# Designing a nanobody against a Comamonas DUF3297 protein

The target is a DUF3297 family protein from Comamonas.

Target sequence: MTQPTERPALPDHLSIDPRSPHFVAAVFEHDVGIRFNGQERQDVEEYCVSEGWVKVPAGKTLDRKGRPLLMKLKGTVEAYYR

Starting nanobody, numbered sequentially along the chain: QVQLQESGGGLVQPGGSLRLSCAASGSIVRRYNRGWYRQDPGKGRELVALISSDGGTWYAGSVKGRFTISRDNAKNTVYLEMSSLKPEDTAVYYCNAQGSYISSLGLQFWGQGTQVTVSS

All structures here are predicted, and every binding outcome is computed from their interfaces rather than measured.

## CDR1 and CDR3 near target E45 and Q42

The first trial is S100T, in the binder's CDR3, where the serine only grazes target I16 and E45. It seems from the prediction that this variant binds about as strongly as the running best, which for now is the starting design. The threonine forms a hydrogen bond to target E45, and binder L47 gains contact with target A25. An exposed hydrogen bond may do little more than replace one made to water. The mutation is not kept.

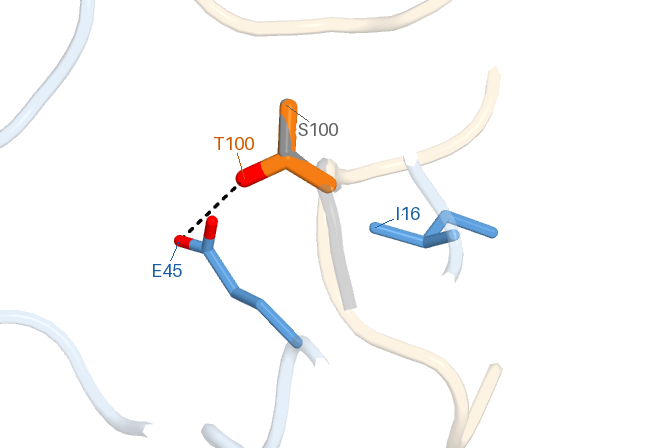
S100T beside target I16 and E45, with the old side chain in gray, the new one in orange and target residues in blue. Here and below, any dashes link polar atoms that lie close in one sampled model; only those that persist from model to model count as bonds in the text.

Next is R31G, in CDR1. The arginine forms a salt bridge with target E45 and rests against target P68. The predicted effect on target engagement is negligible. Glycine makes no lasting contact, so the salt bridge apparently contributes little on balance, perhaps because it costs so much to order and desolvate a long, charged side chain. R31 stays.

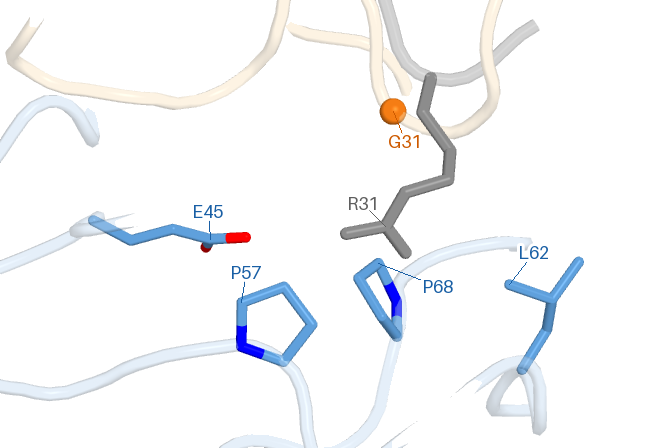
R31G with target E45, P57, L62 and P68.

L107I changes a CDR3 leucine that just brushes target Q42. The takeaway is that predicted binding deteriorates. The isoleucine has no persistent contact with the target, but so small a loss hardly explains the result. Branching next to the backbone may disturb the shape of the loop. We keep L107.

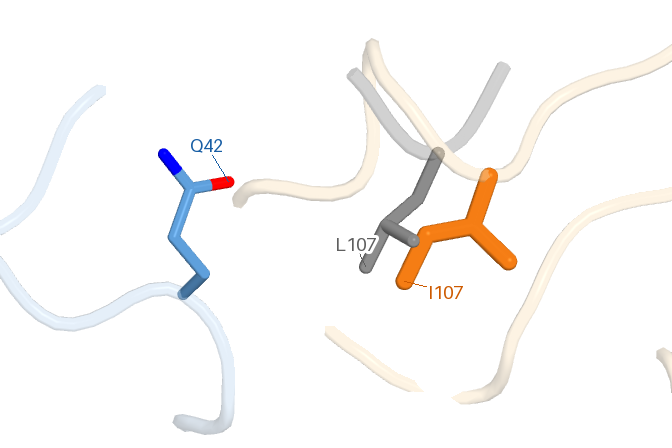
L107I near target Q42.

## The CDR2 face

W58H replaces a CDR2 tryptophan that lies against target F23 and A25. My read of the prediction is a large loss in affinity. The variant cannot be placed reliably on the target, so there are no new contacts to inspect. Histidine is aromatic, but smaller and more polar, and probably cannot cover this nonpolar patch as tryptophan does. The mutation is dropped.

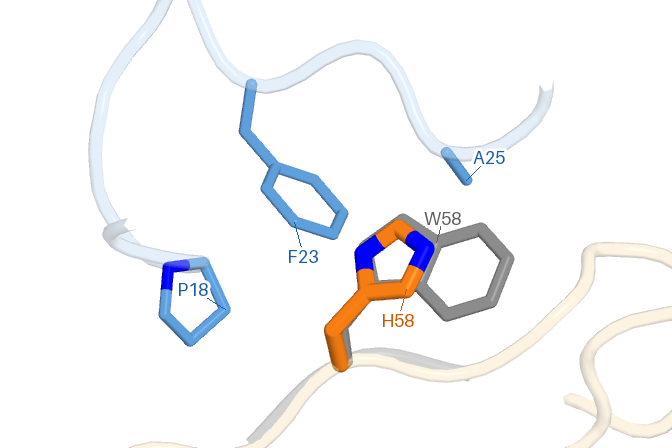
W58H laid onto the earlier design's pose, with target P18, F23 and A25.

W58M puts methionine in place of the same tryptophan over target F23 and A25. In silico, affinity falls far below that of the running best. Again, no trustworthy complex emerges. Histidine offers a ring and methionine offers hydrophobicity, yet neither suffices, which suggests that the site needs a broad, flat, largely nonpolar surface. W58 remains.

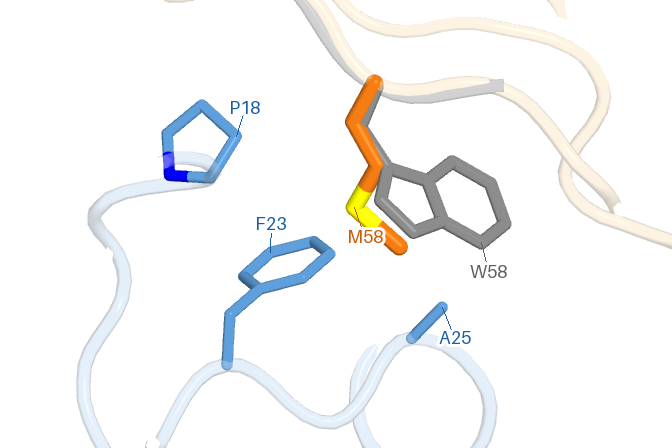
W58M superimposed on the earlier design's pose, beside target P18, F23 and A25.

G56S adds a side chain where the binder's glycine lightly touches target P18 and R19. Against the running best, predicted binding is weaker. The serine lies against target R19 and hydrogen-bonds to it, so the contacts alone would suggest the opposite. Glycine can adopt backbone angles that strain other residues, and this part of CDR2 may depend on that freedom. G56 is retained.

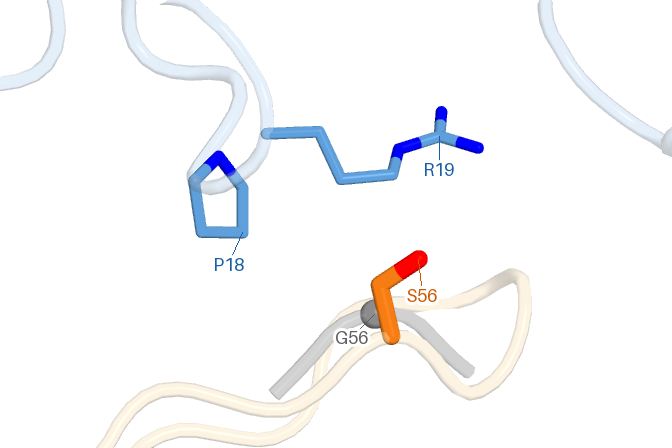
G56S next to target P18 and R19.

## Around target I16

S100P returns to the CDR3 serine that skims target I16 and E45. This variant seems, in the prediction, to bind more strongly than the running best. Proline touches the same residues just as lightly, while in the binder's framework Y37 gains contact with target E29 and L47 with target A25. Since the L47 contact also appears with S100T, it is unlikely to be the whole explanation. Proline restricts the backbone and may hold CDR3 in a shape suited to binding. The S100P design becomes the running best.

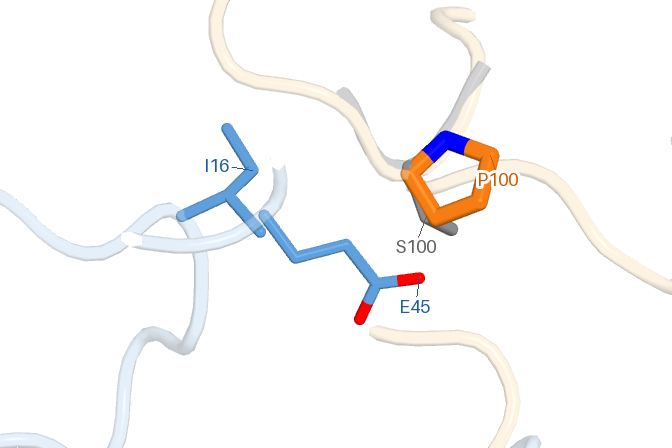
S100P with target I16 and E45.

N33K/L50E changes two binder residues together. N33, in CDR1, has only a glancing contact with target I16, while L50, in CDR2, sits against target P18 and F23. The predicted effect on engagement is a sharp reduction. The variant has no dependable bound arrangement. Both mutations bring charge up to nonpolar target residues, where shedding water is likely to be costly, but we cannot divide the blame between them. Neither is carried forward.

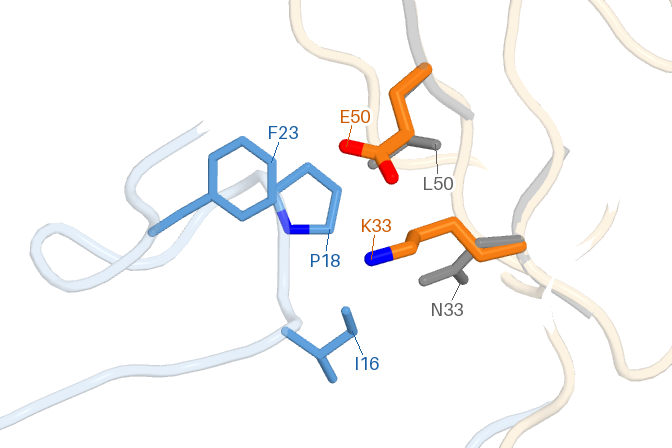
N33K/L50E laid onto the earlier design's pose, with target I16, P18 and F23.

## The middle of CDR3

Y101S removes a binder ring that spreads across target Q42, D43, V44, E45 and P57. The takeaway here is that predicted binding holds steady. The serine gives up that broad contact and forms a hydrogen bond to the backbone of target Q42. This stretch of the target is mostly polar, so the bond may make up for the ring in this background. With no clear gain, the running best keeps Y101.

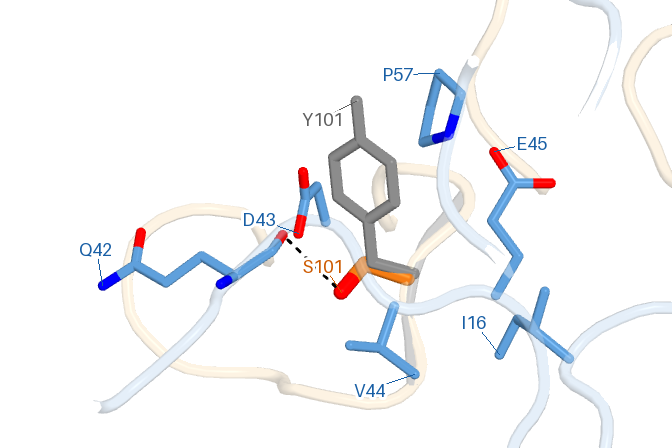
Y101S among target I16, Q42, D43, V44, E45 and P57.

I102E alters the binder residue with the most extensive contacts. The isoleucine nestles among target L14, F28, V32, I34, E45, E46 and Y47, and its backbone hydrogen-bonds to the backbone of target V44. My read is that predicted affinity drops steeply. No credible docked structure is obtained. Glutamate would bury a charge in a largely hydrophobic pocket, with the acidic target residues E45 and E46 close by. The mutation is discarded.

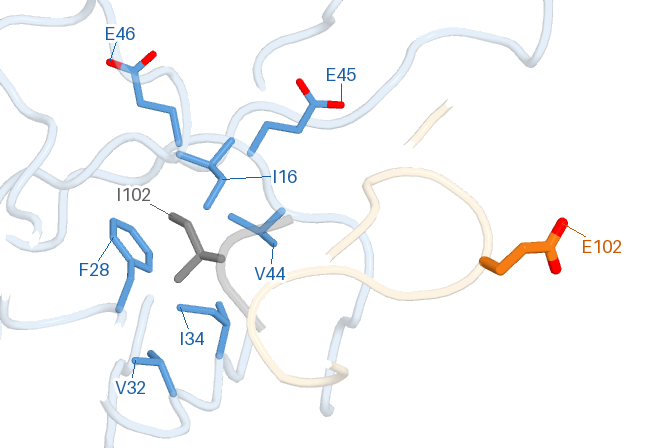
I102E placed on the earlier design's pose, with target I16, F28, V32, I34, V44, E45 and E46.

I102D tries the shorter acid in place of that isoleucine, in the pocket lined by target L14, F28, V32 and I34. In silico, affinity declines greatly relative to the running best. The position of the binder is again uncertain. Aspartate carries the same charge and has even less hydrocarbon to fill the space. Both results point to I102 as a hydrophobic anchor, although no other nonpolar residue is tested here. It stays.

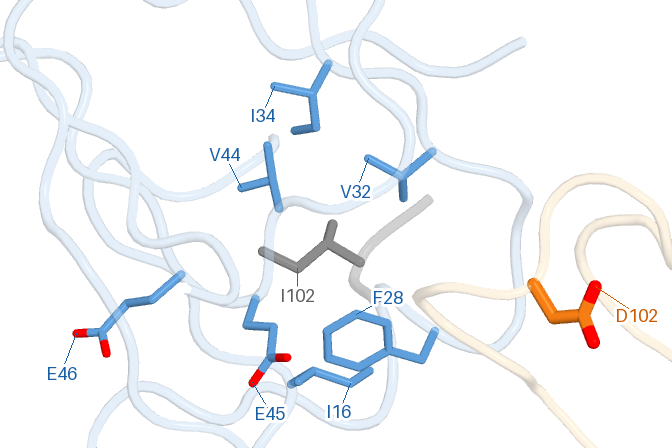
I102D placed on the earlier design's pose, with target I16, F28, V32, I34, V44, E45 and E46.

## CDR2 and the target's arginines

D54S replaces a CDR2 aspartate that forms salt bridges with target R19 and R67 and also leans on R67. Compared with the running best, the variant is predicted to be weaker. Serine still touches R67, but the salt bridges are gone, and binder L47 loses its contact with target A25. A neutral hydroxyl is probably a poor substitute for a carboxylate between positive charges. D54 is kept.

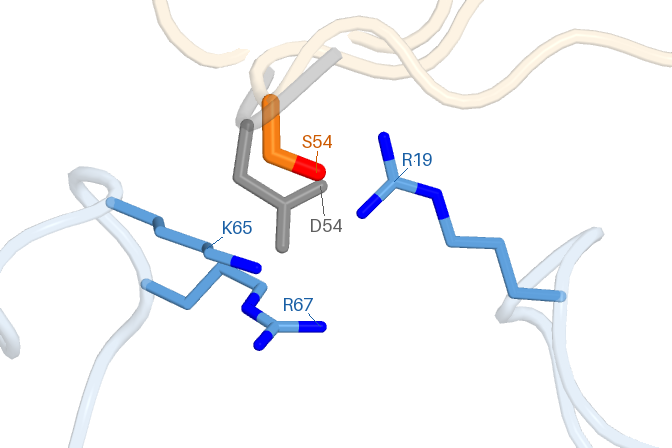
D54S with target R19, K65 and R67.

D54G removes the side chain that pairs with target R19 and R67 altogether. The modelled variant seems to bind less strongly than the running best. Glycine makes only faint contact with target R19 and K65. Both substitutions take away the negative charge, which is the likely common cause, so the aspartate remains. Compare binder R31, whose salt bridge can go at no evident cost: salt bridges have to be judged one by one.

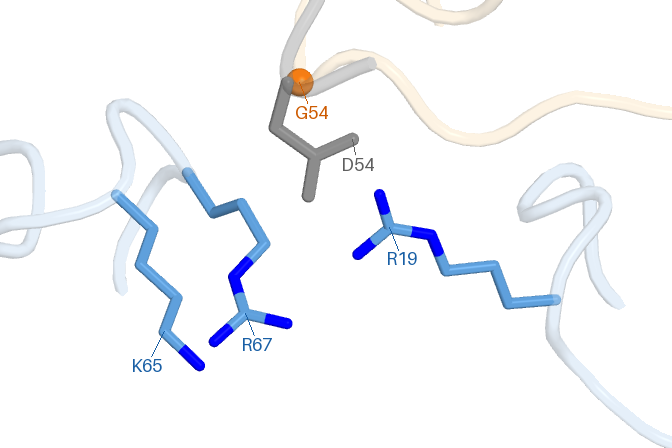
D54G with target R19, K65 and R67.

## CDR1 and CDR3 together

N33H/Y101S combines a mutation at the binder asparagine that grazes target I16 with the removal of the tyrosine covering target Q42 to E45 and P57. Predicted engagement is reduced relative to the running best. H33 settles against target I16 and hydrogen-bonds to its backbone, while S101 bonds to the backbone of target Q42 and touches D43. Binder S103, however, loses its hydrogen bond to the backbone of target V32. Since Y101S alone is neutral in this background, the cost comes from N33H or from the combination, perhaps through a shift in CDR3. The pair is not adopted.

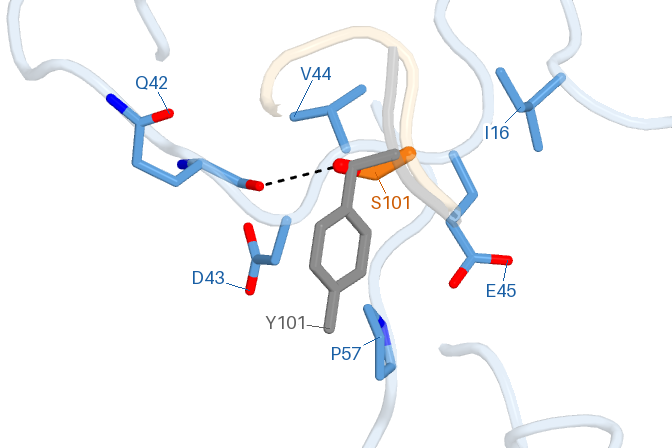
The Y101S site of the N33H/Y101S variant, with target I16, Q42, D43, V44, E45 and P57.

N33H/Q98R pairs the same mutation beside target I16 with one at a CDR3 glutamine that has no lasting target contact. The takeaway is that predicted binding improves. H33 lies against target I16, and R98 reaches just far enough to brush target I16 and F28. Together they may fill out the interface around I16, but neither is tested alone, so the credit belongs to the pair. Both mutations join S100P in the running best.

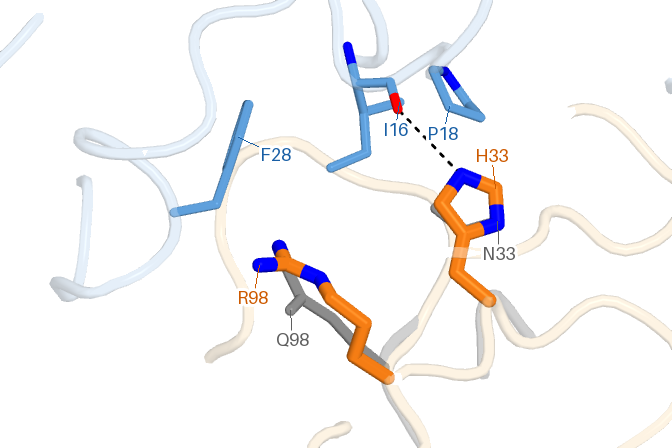
N33H/Q98R with target I16, P18 and F28.

Y101S is now tried on this design, where the binder's tyrosine contacts target Q42, D43, E45 and P57. My read of the prediction is a probable loss in affinity. The serine again bonds to the backbone of target Q42 and touches D43, while binder L47 loses its side-chain contact with target E29. A mutation that was neutral earlier is thus costly here. Both unfavorable serine variants contain H33, so the ring may matter more when that histidine is present, though the contacts do not show why. Y101 stays.

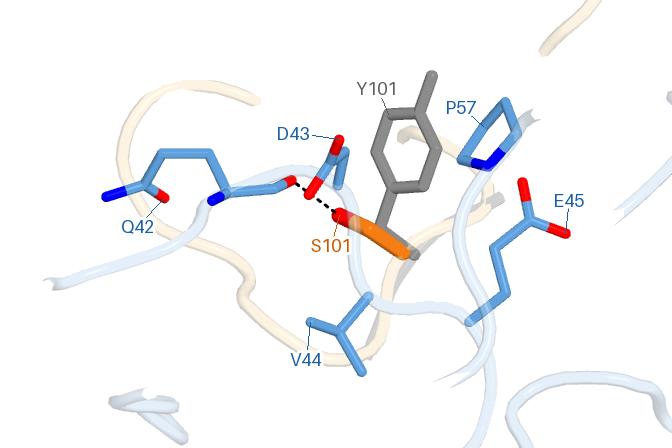
Y101S with target Q42, D43, V44, E45 and P57.

G99P changes a CDR3 glycine that makes no steady contact with the target and directly precedes binder P100. In silico, affinity improves over the running best. The proline makes no steady contact either, and binder Y101 even loses touch with target P57, so contacts do not account for the gain. Consecutive prolines strongly restrict a backbone and may reduce the cost of ordering CDR3 on binding. The mutation is kept.

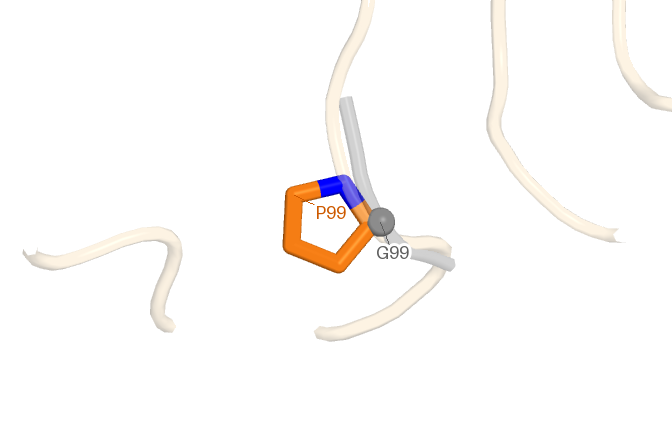
G99P, with no target residue close enough to be drawn.

## The whole interface

The best design overall carries N33H/Q98R/G99P/S100P. It is predicted to bind far better than the starting nanobody, and its interface is modelled with confidence.

Final sequence: QVQLQESGGGLVQPGGSLRLSCAASGSIVRRYHRGWYRQDPGKGRELVALISSDGGTWYAGSVKGRFTISRDNAKNTVYLEMSSLKPEDTAVYYCNARPPYISSLGLQFWGQGTQVTVSS

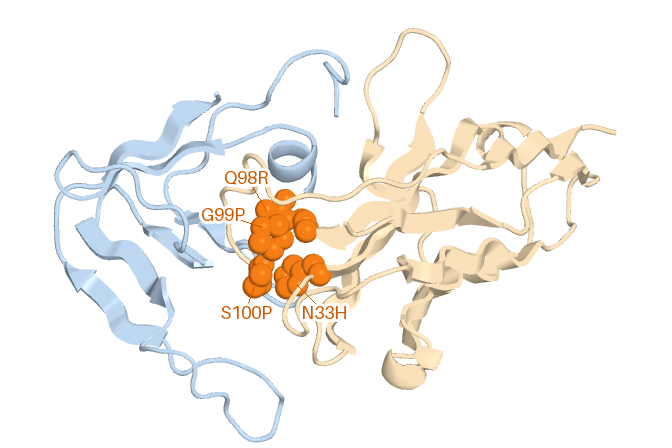
The final complex, with the target in pale blue, the binder in pale orange and the side chains that differ from the start as orange spheres.

The predictions favor a binder with two nonpolar anchors and a well-placed negative charge. Binder I102 fills the pocket formed by target L14, F28, V32 and I34, and the large ring of binder W58 covers target P18, F23 and A25, with L50 alongside. An acid at binder position 54 pairs with target R19 and R67. Supporting contacts, not tested directly, come from framework Y37 and L47 near target F28 and E29, and from hydrogen bonds between binder S103 and target V32, Q42 and R82.

Around these, the predictions favor prolines at binder positions 99 and 100, probably for loop shape, and H33 together with R98 beside target I16. In that setting, tyrosine is preferred to serine at 101. They argue against an acid at 102, a smaller side chain at 58, loss of the charge at 54 and the charged pair K33/E50, and for leaving G56 and L107 alone. They give no reason to add hydrogen bonds for their own sake, since the new bonds at binder positions 56 and 100 bring no predicted gain.